# Nanobody substitutions at a cadherin domain of human Cadherin-23

The nanobody covered a patch of strands and loops on a cadherin domain of human Cadherin-23. This surface was largely nonpolar, with an aspartate and an arginine to one side.

Target sequence: HNQPYSVRIPENTPVGTPIFIVNATDPDLGAGGSVLYSFQPPSQFFAIDSARGIVTVIRELDYETTQAYQLTVNATDQDKTRPLSTLANLAIIITDVQDMDPIF

Starting nanobody sequence: QVQLVESGGGLVQPGGSLRLSCAASGSTFGLLLMGWYRQAPGEQRESVASMMIYGKAKYADSVKGRFTISRDNAKNTVALQMNSLKPEDTAVYYCHAERYVRGREDDYWGQGTQVTVSS

Computed backbone of the complex, before any changes:
């Protein structure tokens, strides 16, 4: 069953922060260590680790510029004779972060 | 590099409740996954509940509806509220964290806290 993945992260999430793992037990994305993960097309703001499916922030986020990213995860089975690919959607929602103001 | 310190274990009667807490300290940037495992005497350590930094909770079937995991990312803490405890919940409960930074993945374990459910 393919379910869209969704994660909400604050706009001040630092570059380098891991935010999500694409679940290897999802039957729509393949199974085991023979699957390679990628974004199709590549993202300028997020990277995915090909072996583990760990999604990491790679560029500073700005809520006023972009409030959400719709990414396509490609999971390719490494059967060299006939590689099979599965696509899944990942939505990354950026939340607004305000400086803390004194309460008077 | 990361230290995990559990608290909240103890002796409780069947049907009772306990709340476990775990605080992470040290190099806590990149704590992607935090959660709880347990191990009863003579058994393998098993996952009880886990939570990604921005994700939903995941539970073992045996504890669904009775246990609730929560996570405070600002304080790097994870808690496990255990209700309707049964004798089969008796085990040492371990805090667990997975850290992922610059392609390097590390696992950390707490020292464990004993939970005993007995009359």
């Amino acid at each position: 069953h393919n379910q869209p993945y969704s994660v909400r992260i604050p706009e001040n999430t630092p570059v380098g922060t891991p935010i999500f793992i694409v679940n290897a037990t999802d039957p729509d994305l393949g199974a085991g260590g023979s699957v390679l993960y990628s974004f199709q097309p590549p993202s300028q703001f997020f990277a995915i680790d090909s072996a583990r499916g760990i999604v990491t922030v790679i560029r500073e986020l700005d809520y006023e510029t972009t409030q959400a990213y719709q990414l396509t995860v490609n999971a390719t089975d490494q059967d060299k004779t006939r590689p099979l690919s599965t696509l899944a959607n990942l939505a990354i929602i950026i939340t607004d972060v305000q400086d803390m103001d004194p309460i008077f | 590099q990361v230290q995990l310190v559990e608290s909240g274990g103890g002796l409780v009667q069947p049907g009772g409740s306990l709340r476990l807490s775990c605080a992470a300290s040290g190099s806590t940037f990149g704590l992607l996954l935090m959660g709880w495992y347990r191990q009863a005497p003579g058994e393998q350590r098993e996952s009880v509940a886990s939570m990604m930094i921005y994700g939903k909770a995941k539970y073992a079937d045996s504890v669904k509806g009775r246990f609730t995991i929560s996570r405070d990312n600002a304080k790097n803490t994870v808690a496990l509220q255990m209700n309707s405890l049964k004798p089969e919940d008796t085990a040492v409960y371990y805090c667990h964290a997975e850290r992922y930074v610059r392609g390097r993945e590390d696992d950390y374990w707490g020292q464990g806290t004993q939970v005993t459910v007995s009359s």

All structures and binding outcomes were computed, and none was measured. Residues were numbered sequentially along each chain, not by an antibody scheme. Each design was made from and compared with the baseline, the best design up to that point.

## L32I+E98R

The binder's Leu32, in CDR1, rested on target Pro18, Ile19, Ile21 and Ile54, while Glu98, in CDR3, had no stable contact. L32I+E98R was predicted to be a large improvement, and it became the baseline.

Ile32 traded target Ile54 for Phe20, and Arg98 made no lasting contact. The binder's Tyr100 gained a hydrogen bond to target Asp49 and packing against Arg52 and Thr56. Better seating of CDR3 may explain the gain, but neither substitution could be credited alone.

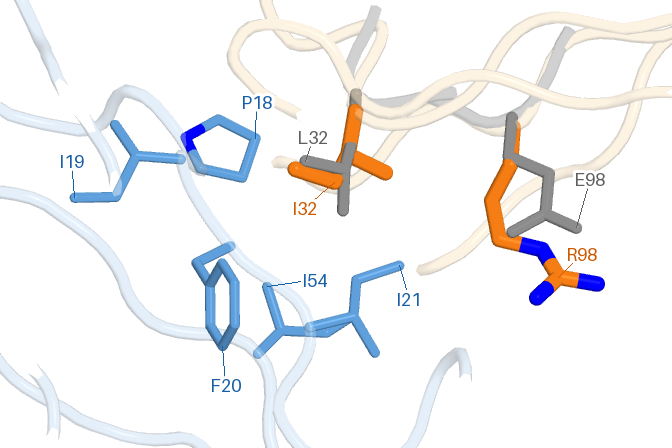
L32I+E98R near target Pro18 to Ile21 and Ile54, with old side chains gray, new ones orange and target residues blue. Dashes in these pictures mark polar contacts in a single prediction; some don't hold up in repeat predictions, and the text doesn't count them.

## G30M+I53V

Gly30, in CDR1, grazed target Pro18, and Ile53, in CDR2, lay against target Ile19. The computed binding call for G30M+I53V was a large loss. No reliable pose emerged, leaving it unclear whether added bulk at 30 or reduced bulk at 53 mattered.

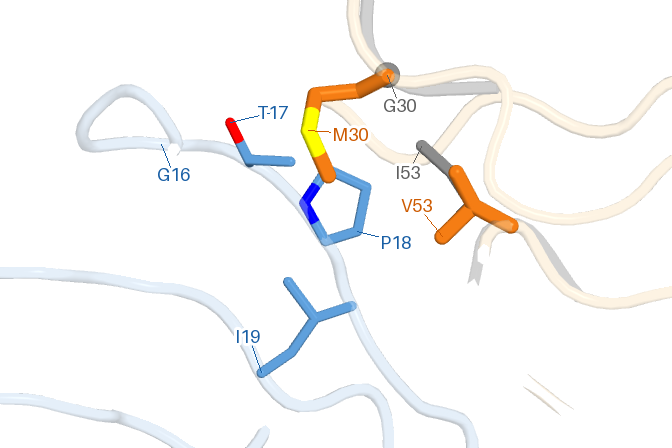
G30M+I53V overlaid on the baseline pose, near target Gly16 to Ile19.

## F29Y

The CDR1 residue Phe29 covered the target loop at Pro14, Gly16 and Thr17. The predicted affinity of F29Y came out behind the baseline. Tyr29 hydrogen-bonded to Thr17 and the backbone of Gly16 and Thr17, but the original packing disappeared. Polar bonds, which compete with water, apparently did not replace it.

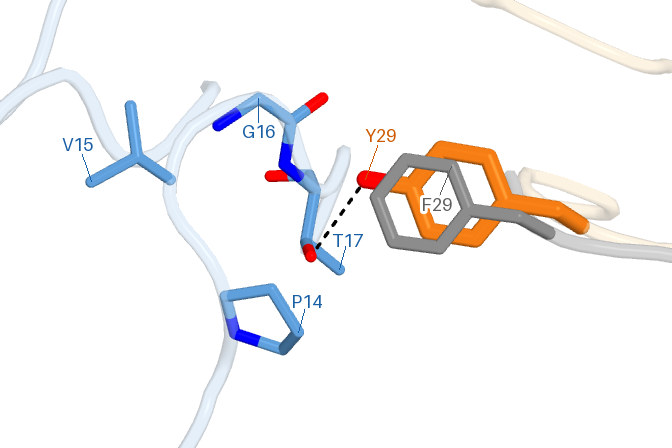
F29Y beside target Pro14 to Thr17.

## I32V+Y54L

Ile32 sat on target Pro18 through Ile21, and the CDR2 residue Tyr54 on target Val7, Ile9, Pro10 and Ile19. The modelled affinity of I32V+Y54L decreased sharply. Its placement was uncertain, though both smaller side chains may have left nonpolar surface uncovered.

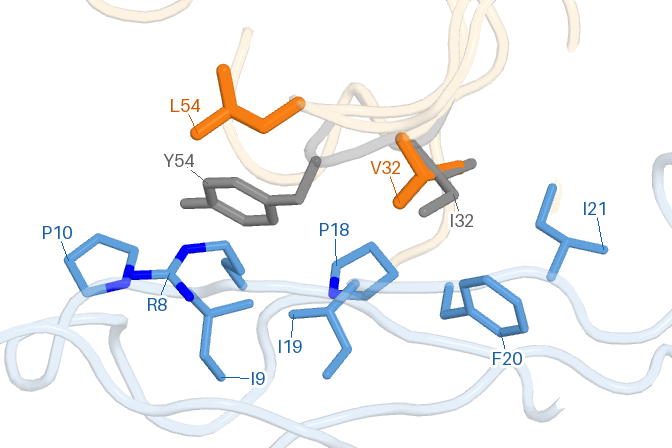
I32V+Y54L overlaid on the baseline pose, near target Arg8 to Pro10 and Pro18 to Ile21.

## Y54F

This substitution removed only the hydroxyl from Tyr54, the ring on target Val7, Ile9, Pro10 and Ile19. With Y54F, the binder was expected to grip about as tightly as the baseline, which was retained. Phe54 kept Ile9, Pro10 and Ile19 and exchanged Val7 for Thr13, suggesting that the hydroxyl was dispensable.

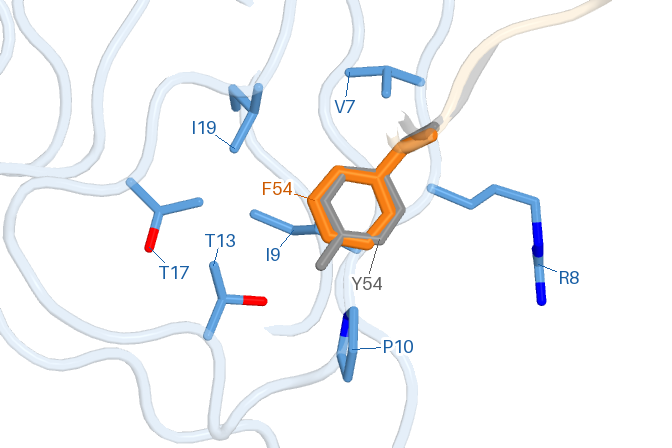
Y54F among target Val7, Ile9, Pro10, Thr13 and Ile19.

## Y100W

The binder's Tyr100 contacted target Pro18, Asp49, Arg52, Ile54 and Thr56, and hydrogen-bonded to Asp49. Y100W was a predicted setback. Trp100 kept most of that packing but lost Thr56 and the hydrogen bond. Tyrosine's shape and hydroxyl probably suited this partly polar site better.

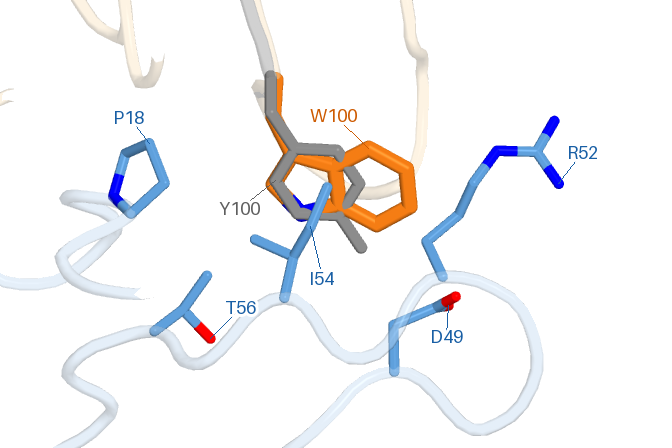
Y100W among target Pro18, Asp49, Arg52, Ile54 and Thr56.

## F29V

Valine replaced the Phe29 ring that lay over target Pro14, Gly16 and Thr17. The modelled call for F29V was a heavy loss. Val29 held no persistent contact, probably because it was too short to reach the loop.

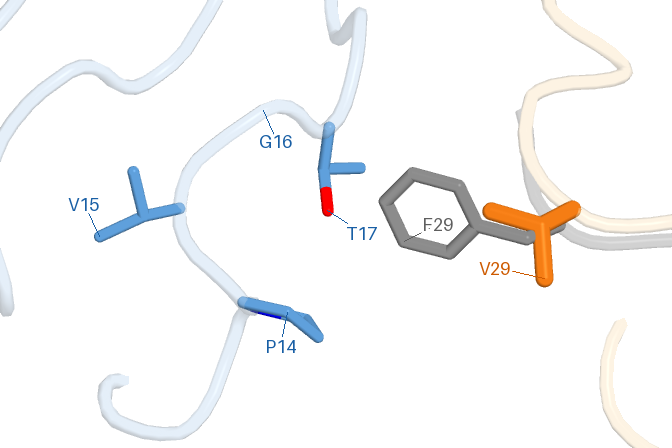
F29V beside target Pro14 to Thr17.

## I32M

Ile32, on target Pro18 through Ile21, became a longer, unbranched methionine. The computed affinity of I32M fell far behind the baseline, and the model could not place the binder reliably. Since methionine is also nonpolar, shape and rigidity probably mattered here.

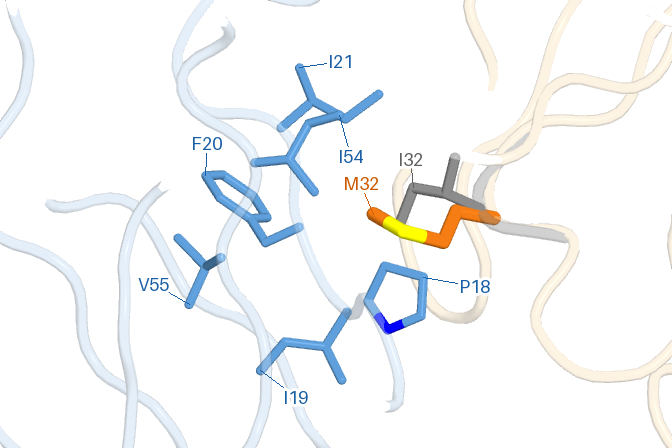
I32M overlaid on the baseline pose, near target Pro18 to Ile21, Ile54 and Val55.

## I53L

The binder's Ile53, against target Ile19, was exchanged for its isomer. The predicted affinity of I53L was maintained, and the baseline stayed unchanged. Leu53 left Ile19 and only brushed Thr17 and Pro18, so the original contact seemed to contribute little.

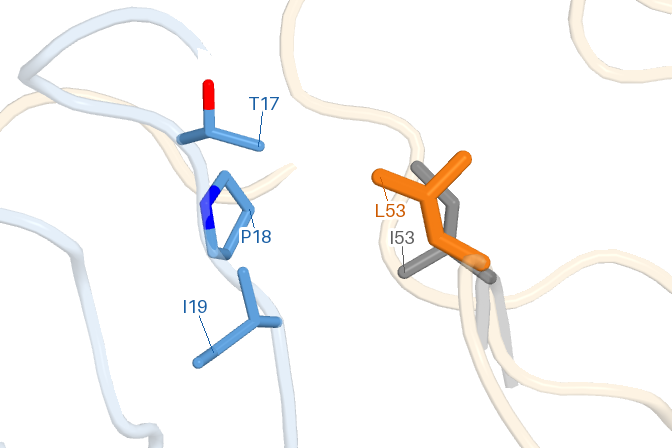
I53L beside target Thr17, Pro18 and Ile19.

## I32V+Y100L

Ile32 lay along target Pro18 through Ile21, while Tyr100 reached from target Pro18 to Asp49, Arg52, Ile54 and Thr56. With I32V+Y100L, the binder was expected to grip far more loosely than the baseline. There was no dependable pose. Leucine could not supply tyrosine's hydrogen bond, but the smaller Val32 might also have been responsible.

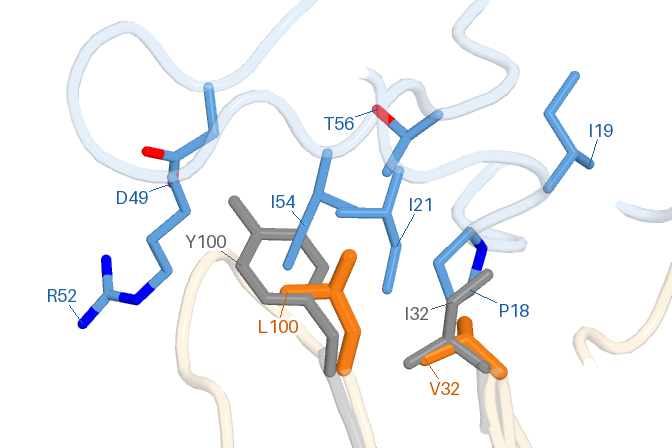
I32V+Y100L overlaid on the baseline pose, near target Pro18, Ile19, Ile21, Asp49, Arg52 and Ile54.

## F29W

A larger ring system replaced Phe29 over target Pro14, Gly16 and Thr17. F29W was predicted to be a major setback. Trp29 still touched Gly16 and Thr17 but missed Pro14, as the tyrosine and valine had. The loop appeared to need a particular fit that extra aromatic area could not provide.

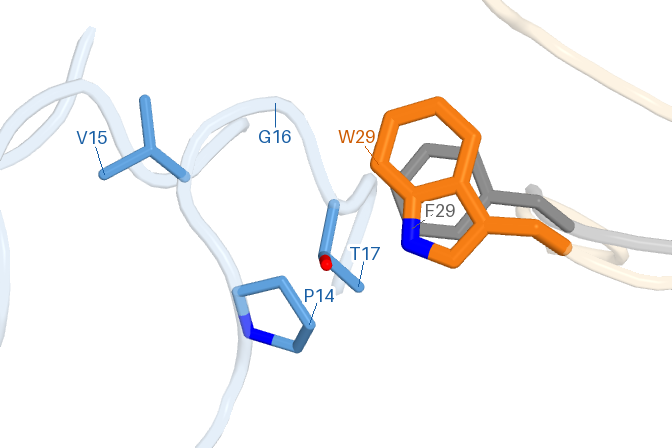
F29W beside target Pro14 to Thr17.

## Y54M+Y100V

Tyr54 covered target Val7, Ile9, Pro10 and Ile19, and Tyr100 occupied the site around target Asp49. The computed call for Y54M+Y100V was a steep loss, with no trustworthy pose. Removing both rings plausibly weakened both sides of the interface, although their shares could not be separated.

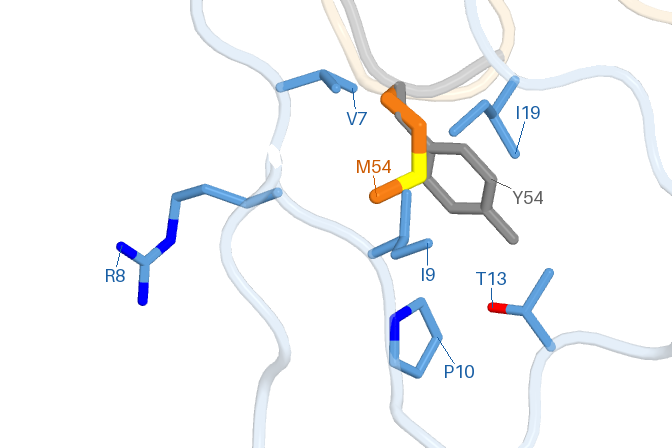
Y54M overlaid on the baseline pose, near target Val7 to Pro10, Thr13 and Ile19.

## Y100R

Arginine replaced Tyr100, which hydrogen-bonded to target Asp49 and lay against Pro18, Arg52, Ile54 and Thr56. The predicted affinity of Y100R came out far behind the baseline, and its pose was unresolved. Although arginine could in principle pair with Asp49, it may have been repelled by Arg52 and covered the nonpolar residues poorly.

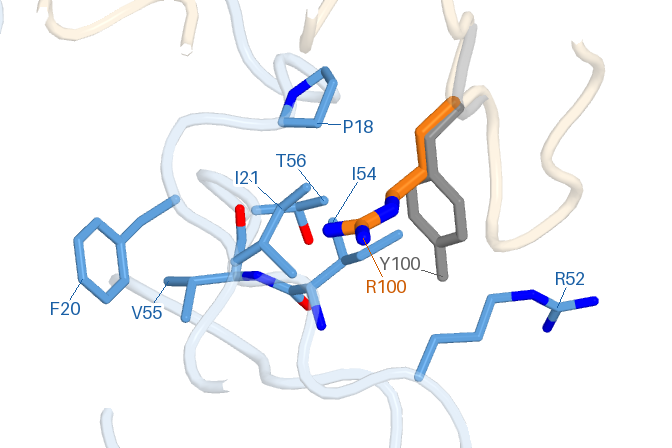
Y100R overlaid on the baseline pose, near target Pro18, Arg52, Ile54 and Thr56.

## E105D

The CDR3 residue Glu105 leaned on target Arg52 and formed a salt bridge with it. The modelled affinity of E105D increased, and this design became the baseline, retaining L32I+E98R.

Asp105 kept both interactions, while the binder's Arg98 now lay near the like-charged Arg52. These contacts did not explain the gain, though a shorter side chain may give up less flexibility on forming the bridge.

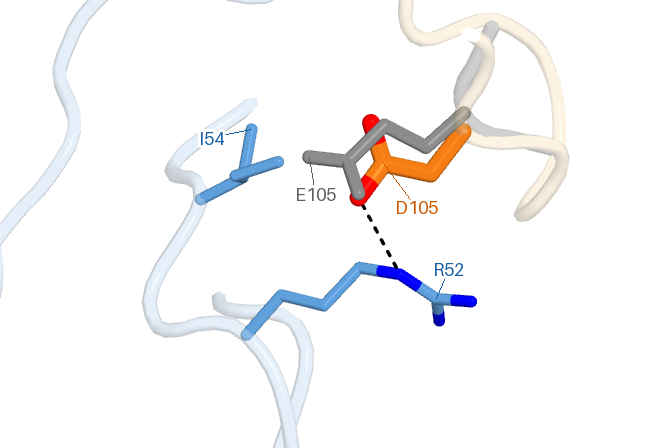
E105D beside target Arg52 and Ile54.

## F29P+G30Y

Phe29 rested on target Pro14, Gly16 and Thr17, and neighboring Gly30 skimmed Pro18. With F29P+G30Y, the binder was expected to hold much more loosely than the baseline.

Pro29 made only glancing contact with Thr17, while Tyr30 covered Gly16, Thr17 and Pro18. The backbone of binder Gly103 hydrogen-bonded to target Arg52, and Arg98 was no longer near that residue. These changes apparently could not offset losing the phenylalanine, though either substitution might also have strained CDR1.

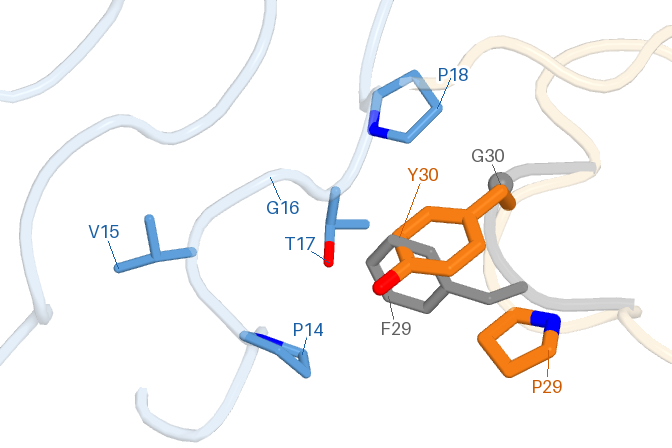
F29P+G30Y beside target Pro14 to Pro18.

## F29Y+R98F

Phe29 lay on target Pro14, Gly16 and Thr17, and Arg98 sat close to the positive charge of target Arg52. F29Y+R98F was a large predicted setback.

Tyr29 again formed hydrogen bonds at Gly16 and Thr17, and Phe98 settled against target Ile21 and Ile54. Removing the like-charge pairing did not rescue F29Y, but the effect of R98F alone remained unknown.

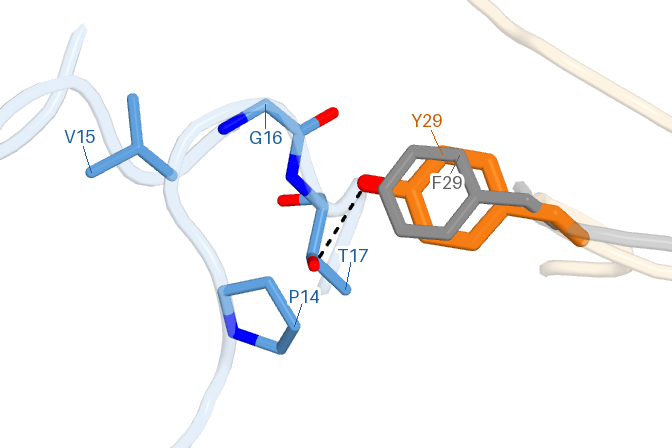
F29Y beside target Pro14 to Thr17.

## What the predictions favored for this target

The best design was L32I+E98R+E105D. It was predicted to bind far better than the starting nanobody, with moderate confidence in the modelled interface.

Final nanobody sequence: QVQLVESGGGLVQPGGSLRLSCAASGSTFGLILMGWYRQAPGEQRESVASMMIYGKAKYADSVKGRFTISRDNAKNTVALQMNSLKPEDTAVYYCHARRYVRGRDDDYWGQGTQVTVSS

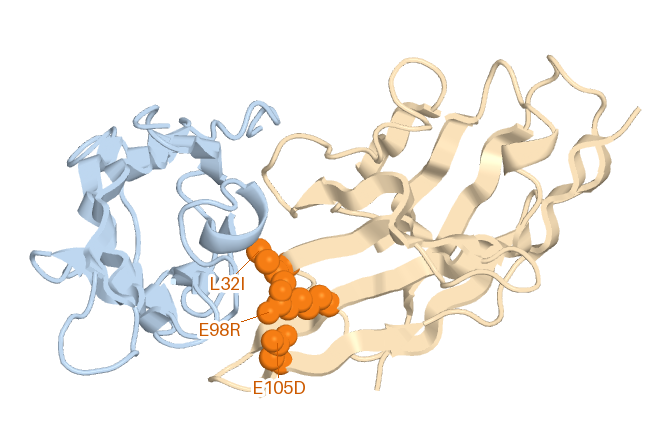
The final complex, with the target pale blue, the binder pale orange and side chains differing from the start as orange spheres.

On the nonpolar surface, the predictions favored closely fitting side chains: binder Phe29 over target Pro14, Gly16 and Thr17, and binder Ile32 along target Pro18 through Ile21, with Met52 adjoining Phe20 and Ile21. Binder position 54 accepted tyrosine or phenylalanine against target Ile9, Pro10 and Ile19, and position 53 accepted isoleucine or leucine.

On the charged side, they favored binder Tyr100, which combined ring packing with a hydrogen bond to target Asp49, and aspartate over glutamate at 105 opposite target Arg52. Arg98 was carried along without its own contribution being established.

They argued against smaller, larger or more polar replacements for Phe29, methionine at 32, and tryptophan or arginine at 100. Valine at 32 or 53, bulky residues at 30 and aliphatic residues at 54 or 100 also fared poorly, but were tested only in combinations.